# Designing a minibinder against coenzyme PQQ synthesis protein D (PqqD) from Eubacteriales

Target sequence: MREAKYKMFYAAGNYWIMSCDSSDEQYMTPIIINETGAVIWKYLSECNSLNETAQRLSDFYGITIEDAKADVSLFTDSLRKYGIKYI

Starting binder: MSEKEIEEIIDKIAEKLLKAAEENGDGTASAEDYRKLLKQIAKEDPERFQKMVDAYESGKPAQELFELIREYLAEEEKKQ

Co-folded model of the target and the binder:
């Protein structure tokens, strides 16, 4: 089972991502993501691949797999920008 | 504290949190996003809010304020 390093919380009308480990790692300030990002975050944590994540996103929103893959890629790029190496 | 004093301290704490996030290069949350979260904490967990006020007034680093926020959010998650 993969050990969770970051968690997503819903509060005050926003989805927040924060580090759940306050040990020797550099503290990450919280970031906010939108609802689509929250869905992608959930699927990333449940799926074994980006392709599986994109397929579930495609099914959930009724969009093409190509559009879902683009959305997943944009989201993971934004996470990487904030130092979140989910992949 | 009066309602006006609570709003004033919330504005100050939110500004400190925003500045700390900007220094880290994390620009997703606005001052209003922090104010809404702080108002929710003040209403739902006044003891924790008082700890945040005490830390702010004592000049503690923003990291301590973020840790209090993280603890609040973790407790809220357990309620679901």
């Amino acid at each position: 089972m993969r050990e969770a390093k970051y968690k997503m919380f819903y509060a005050a009308g926003n989805y927040w991502i924060m580090s759940c480990d306050s040990s020797d790692e550099q503290y990450m300030t919280p970031i906010i993501i939108n609802e689509t990002g929250a869905v992608i975050w959930k699927y990333l944590s449940e799926c074994n691949s980006l392709n599986e994540t994109a397929q579930r996103l495609s099914d959930f929103y009724g969009i093409t797999i190509e559009d879902a893959k683009a959305d997943v890629s944009l989201f993971t790029d934004s996470l990487r920008k904030y130092g979140i190496k989910y992949i | 504290m009066s309602e006006k004093e609570i709003e004033e301290i919330i504005d100050k704490i939110a500004e400190k949190l925003l500045k700390a996030a900007e220094e880290n290069g994390d620009g997703t949350a606005s001052a209003e996003d922090y104010r809404k979260l702080l108002k929710q904490i003040a209403k739902e967990d006044p003891e924790r809010f008082q700890k945040m006020v005490d830390a702010y007034e004592s000049g503690k680093p923003a990291q301590e304020l973020f840790e209090l926020i993280r603890e609040y959010l973790a407790e809220e998650e357990k309620k679901q």

All structures and binding outcomes described here are computational predictions, not measurements.

## Variant 1: A74E

A74E, in the binder's fourth helix, was predicted to be beneficial. Ala74 had only grazed Phe9, on a strand of the target, whereas the glutamate packed against it. No salt bridge appeared, so the gain probably came from the longer side chain reaching the aromatic ring. This variant became the baseline.

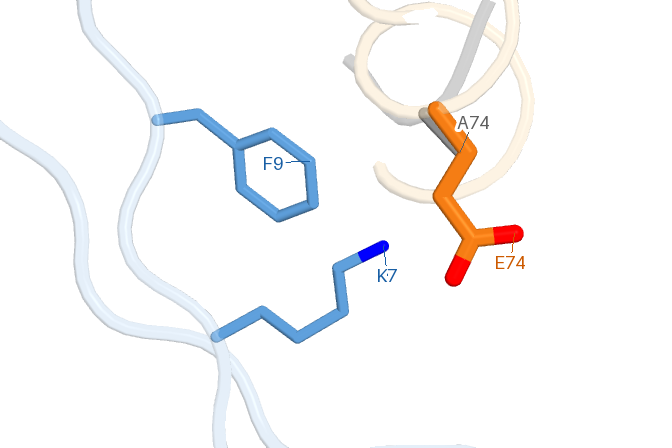
A74E near target Lys7 and Phe9, with the old side chain in gray, the new one in orange and target residues in blue. These views use one predicted model apiece and draw its polar contacts as dashes; the discussion ignores those that don't recur across predictions.

## Variant 2: Y34I

In the second helix, Y34I was predicted to be deleterious. Tyr34 had rested against target Trp16, which the isoleucine hardly reached, and binder Ala29 and Asp33 also lost their packing on that tryptophan. A shorter, branched side chain seemed a poor substitute for a broad ring beside the indole. Tyr34 stayed.

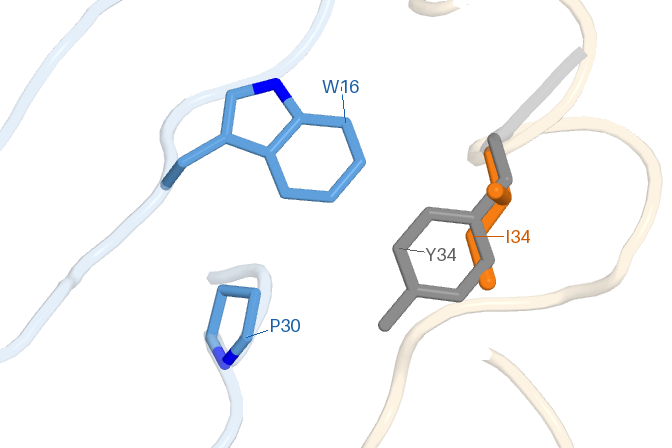
Y34I shown with target Trp16 and Pro30.

## Variant 3: N24L

The prediction for N24L, in the first helix, was deleterious. Asn24 had packed on target Thr29 and hydrogen-bonded to the backbone of Tyr27 in the same loop. Leucine kept the packing but had no polar group to make the bond, which may explain the result. Binder Thr28 also lost its packing on target Ile32. The change was dropped.

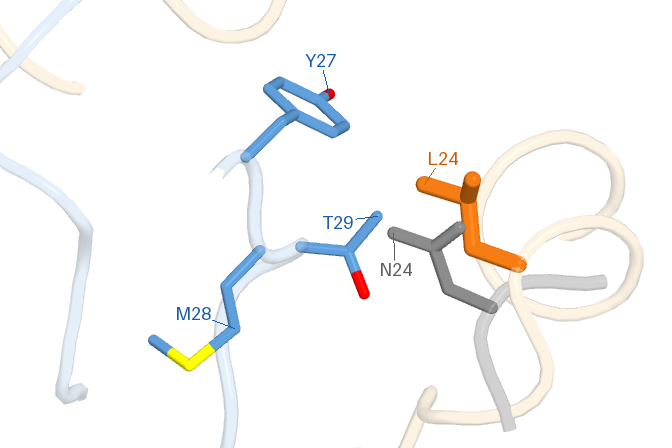
N24L beside target Tyr27, Met28 and Thr29.

## Variant 4: N24Q and G27D

Together, N24Q and G27D were predicted to be beneficial. Gln24 preserved the asparagine's contacts and extended its hydrogen bonding to the backbone of target Thr29. In the binder loop after the first helix, Gly27 had scarcely met target Tyr82, while Asp27 hydrogen-bonded to it and formed a salt bridge with neighbouring Lys81. Binder Ala29 lost its packing on target Trp16.

Both changes added plausible polar interactions, so neither could be credited alone. The pair entered the baseline.

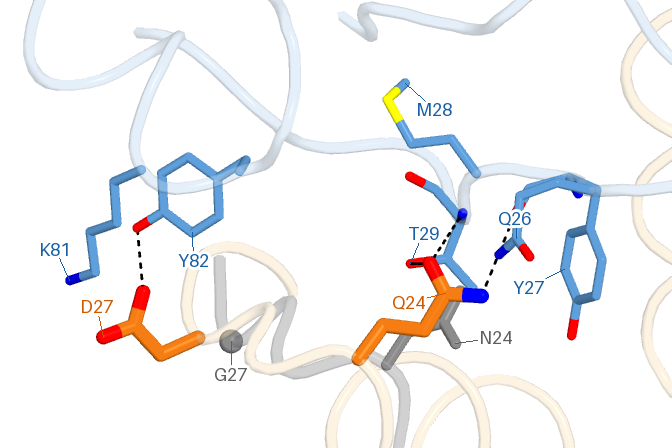
N24Q and G27D with target Gln26, Tyr27, Met28, Thr29, Lys81 and Tyr82.

## Variant 5: Q24I

Q24I came out as deleterious in the prediction. Isoleucine packed on target Met28 and Thr29 but gave up the glutamine's hydrogen bonds to the backbone of Tyr27 and Thr29. Elsewhere, binder Arg70 gained packing on target Cys20, and binder Asp26 lost it on target Ile31.

As with leucine, hydrophobic contact apparently could not replace an amide that satisfied the loop's exposed backbone. Gln24 was retained.

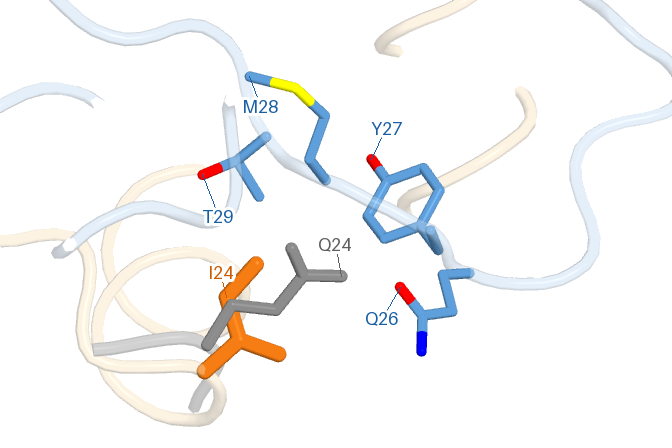
Q24I against target Gln26, Tyr27, Met28 and Thr29.

## Variant 6: E77Q

Near the end of the fourth helix, E77Q was predicted to be neutral. Glu77 had formed a salt bridge with target Lys7 and packed on Phe9. Glutamine kept the packing and traded the salt bridge for a hydrogen bond to the backbone of target Met8. Either the trade was even or the charge pair contributed little. The baseline kept Glu77.

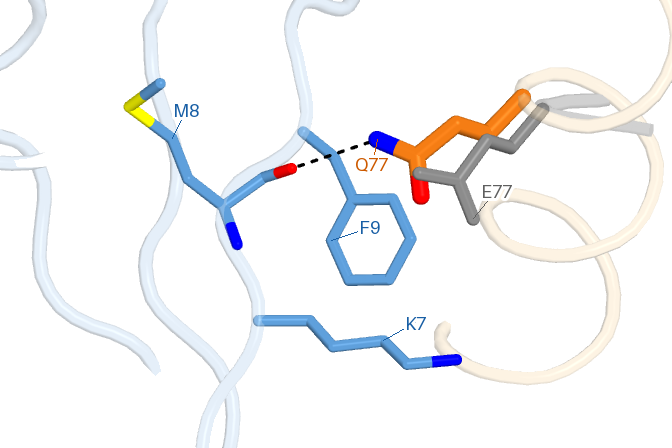
E77Q alongside target Lys7, Met8 and Phe9.

## Variant 7: D26N

D26N, in the binder's first loop, was predicted to be beneficial. In the baseline, Asp26 had only packed on target Ile31. Asparagine held that contact and hydrogen-bonded to target Thr29 and the backbone of Pro30, although binder Asp27 lost its salt bridge with target Lys81.

An amide can donate a hydrogen bond to a backbone carbonyl, which a charged carboxylate cannot, and this was a likely source of the gain. Asn26 was carried forward.

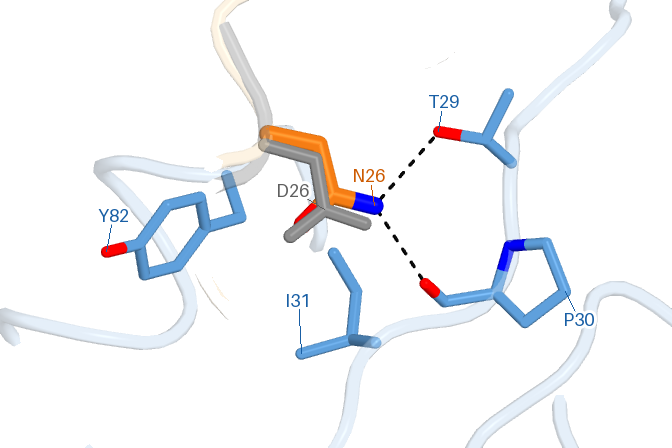
D26N with target Thr29, Pro30, Ile31 and Tyr82.

## Variant 8: D27E and T28V

Combining D27E and T28V in the same loop was predicted to be deleterious. Asp27 had packed on and hydrogen-bonded to target Tyr82, but the longer glutamate found no stable partner. Val28 packed on target Ile31, Ile32 and Tyr82 as threonine had, without the hydrogen bond to the Ile32 backbone. Binder Asn26 exchanged its Ile31 packing for a bond to the target's Thr29 backbone, and binder Ala29 regained contact with target Trp16.

Each change removed a polar anchor, and this variant could not separate their effects. Neither was kept.

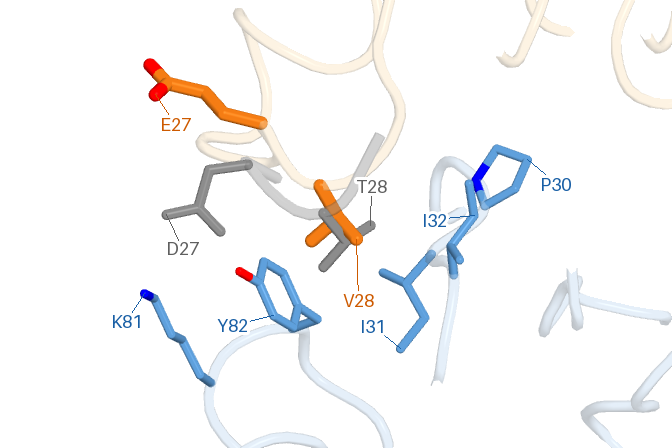
D27E and T28V near target Pro30, Ile31, Ile32, Lys81 and Tyr82.

## Variant 9: Q63K and E77A

The fourth-helix pair Q63K and E77A had a neutral predicted effect. Lys63 packed on target Tyr27, as glutamine had, and added a salt bridge with target Asp24 and a hydrogen bond to the Ser22 backbone. Ala77 still touched target Phe9 but lost the salt bridge with Lys7. A gain might have offset a loss, or both might have mattered little. The baseline stood.

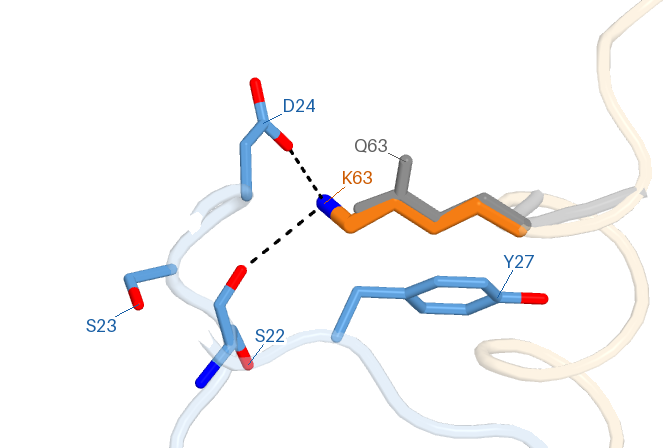
Q63K with target Ser22, Ser23, Asp24 and Tyr27.

## Variant 10: K36R

K36R, in the second helix, was predicted to be neutral. Lys36 had made only marginal contact with Ala12 in a target loop, while arginine packed on it and hydrogen-bonded to its backbone. The cost of ordering a long, flexible side chain may have absorbed any gain. Lys36 remained.

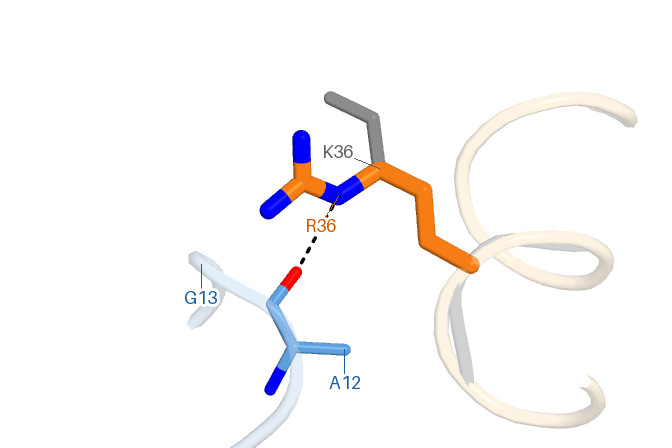
K36R next to target Ala12 and Gly13.

## Variant 11: F66W and E74H

Made together in the fourth helix, F66W and E74H were neutral by prediction. Phe66 had packed on target Tyr27, Thr29 and Pro30. The larger tryptophan left Thr29, kept the others and reached target Trp16 and Met18. His74 preserved the glutamate's packing on target Phe9 and also touched Lys7.

Elsewhere, binder Ala29 and Arg70 gained packing on target Trp16 and Phe9, respectively, and binder Asn26 swapped its Ile31 contact for a bond to the target's Thr29 backbone. The broader contact brought no net predicted benefit, and neither change was adopted.

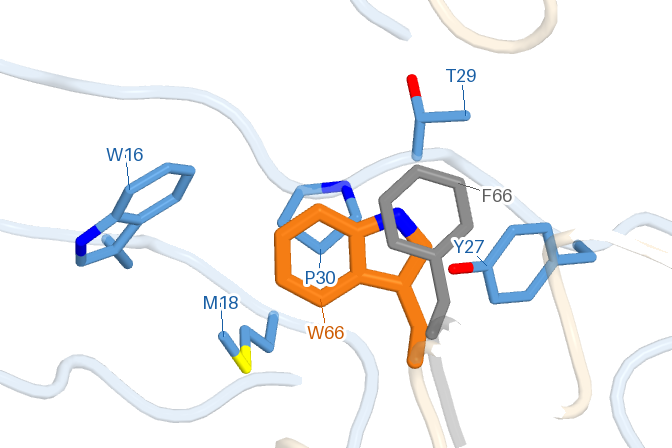
F66W among target Trp16, Met18, Tyr27, Thr29 and Pro30.

## Variant 12: T28V

On its own, T28V was predicted to be deleterious. Valine again matched threonine's packing on target Ile31, Ile32 and Tyr82 but lacked the hydrogen bond to the Ile32 backbone. Binder Asn26 and Ala29 shifted their contacts just as in variant 8.

Valine is close to threonine in shape, with a methyl in place of the hydroxyl, so the result pointed to that hydroxyl as an anchor to the target's strand. T28V could also have accounted for variant 8, leaving the effect of D27E unresolved. Thr28 stayed.

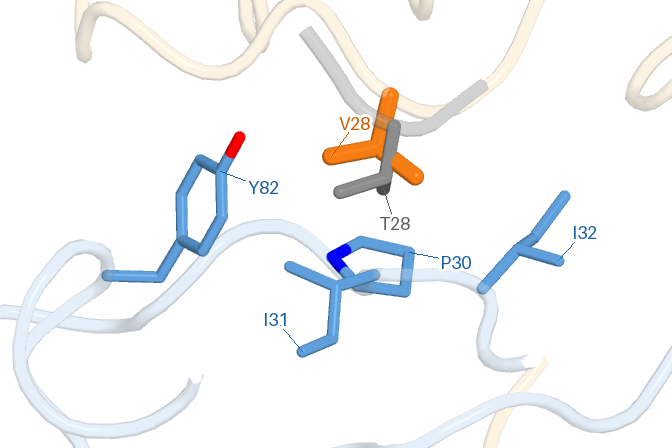
T28V with target Pro30, Ile31, Ile32 and Tyr82.

## Variant 13: I9V

The first-helix change I9V was predicted to be neutral. Neither isoleucine nor valine made lasting contact with the target, and the binder apparently tolerated the smaller side chain. The baseline was unchanged.

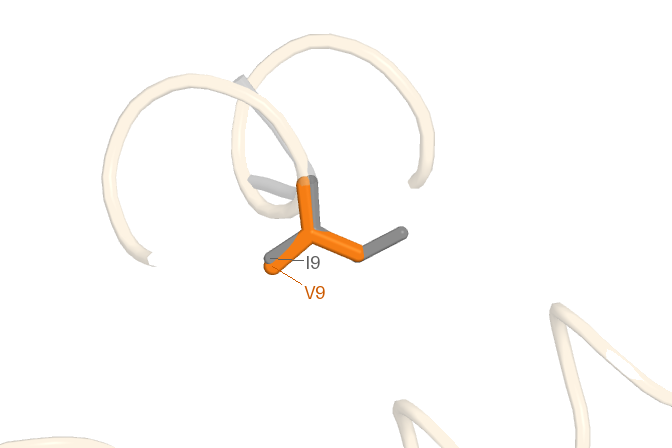
I9V, with no target residue close enough to be drawn.

## Variant 14: D45Q

A neutral effect was predicted for D45Q, in the loop after the second helix. Neither side chain engaged the target consistently, so removing the charge presumably made little difference to the interface. Asp45 was left in place.

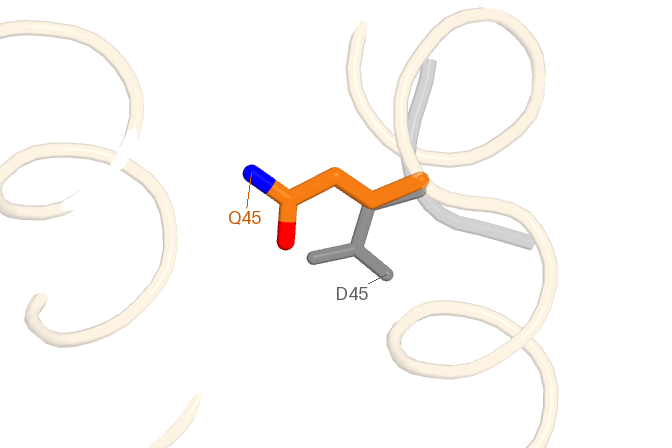
D45Q, with no target residue near enough to appear.

## Variant 15: L37A

Shortening a second-helix side chain with L37A was predicted to be deleterious. Leu37 had spanned target Ala12 and Trp16, whereas alanine touched only Trp16. Binder Leu73 gained packing on that tryptophan, evidently without making up the loss. The leucine's bulk probably filled space that a methyl group left open, and Leu37 was kept.

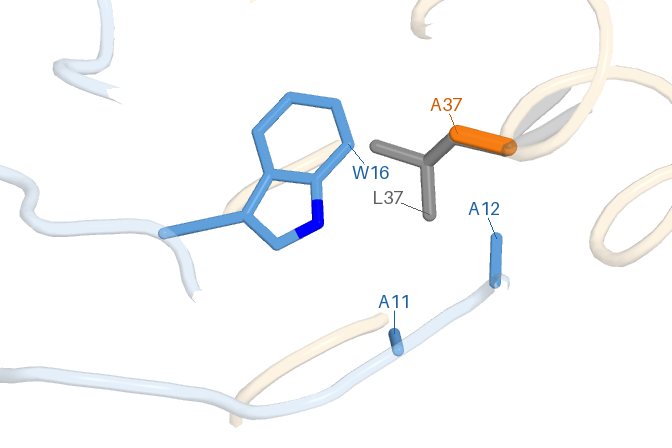
L37A facing target Ala11, Ala12 and Trp16.

## Variant 16: Q63K

Q63K alone was predicted to be neutral. Lysine retained the packing on target Tyr27, hydrogen-bonded to the Ser22 backbone, and both packed and formed a salt bridge with target Asp24. These polar contacts may have barely repaid the cost of displacing water. The result also suggested that E77A had not been masking a real gain in variant 9. Gln63 remained.

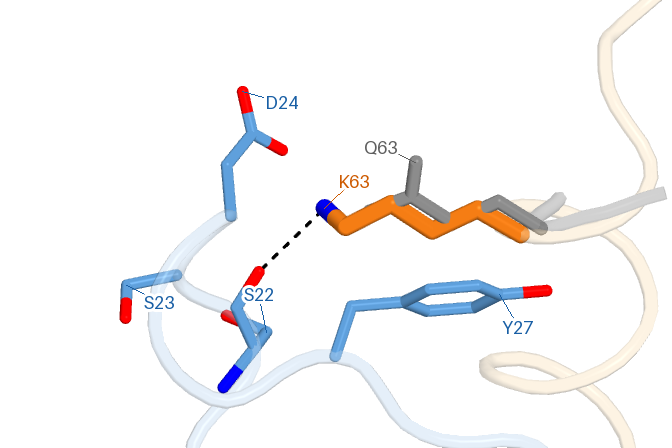
Q63K beside target Ser22, Ser23, Asp24 and Tyr27.

## Variant 17: Y34F

For Y34F, the predicted effect was neutral. Phenylalanine packed on target Trp16 as tyrosine had. Elsewhere, binder Asp27 recovered its salt bridge with target Lys81, and binder Phe66 lost contact with target Tyr27. Taken with Y34I, this implied that the ring mattered and the hydroxyl was dispensable. The baseline kept Tyr34.

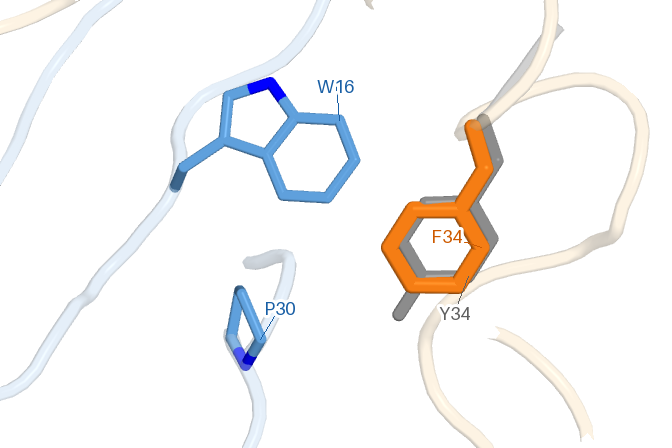
Y34F shown with target Trp16 and Pro30.

## The final design

The best design was variant 7, which carried N24Q, D26N, G27D and A74E. It was predicted to be far better than the starting binder, and its interface was modelled with confidence.

Final sequence: MSEKEIEEIIDKIAEKLLKAAEEQGNDTASAEDYRKLLKQIAKEDPERFQKMVDAYESGKPAQELFELIREYLEEEEKKQ

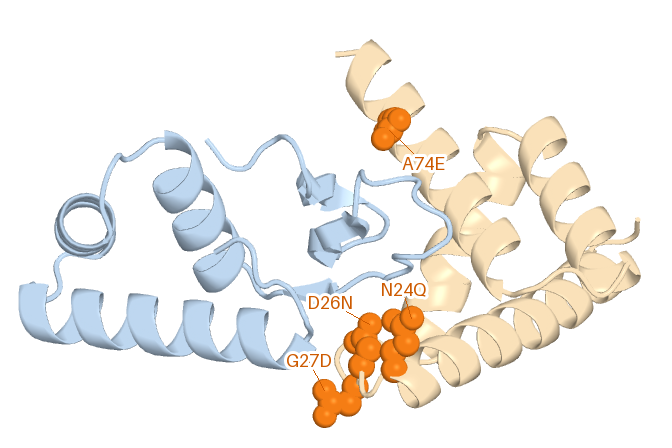
The final complex, with the target in pale blue, the binder in pale orange and the side chains that differ from the start as orange spheres.

## What this target wants from a binder

Along the target's stretch from Tyr27 to Ile32, the predictions favored polar side chains able to bond to the backbone: an amide at binder position 24, asparagine over aspartate at 26, and threonine at 28. Binder Asp27 added a bond to target Tyr82, though its own contribution was never isolated.

Around target Trp16, they favored an aromatic ring at binder position 34 and leucine's bulk at 37. Against target Phe9, glutamate at 74 was preferred to alanine, probably for its reach. Binder Phe66 covered target Tyr27, Thr29 and Pro30, while Ile69 and Arg70 rested on target Met18 and Leu73 on Phe9, but none of these was changed alone.

The predictions argued against aliphatic replacements at binder positions 24, 28 and 34, and against trimming 37 to alanine. Adding polar contacts at 36 or 63 brought no predicted advantage, and the salt bridge at 77 appeared dispensable.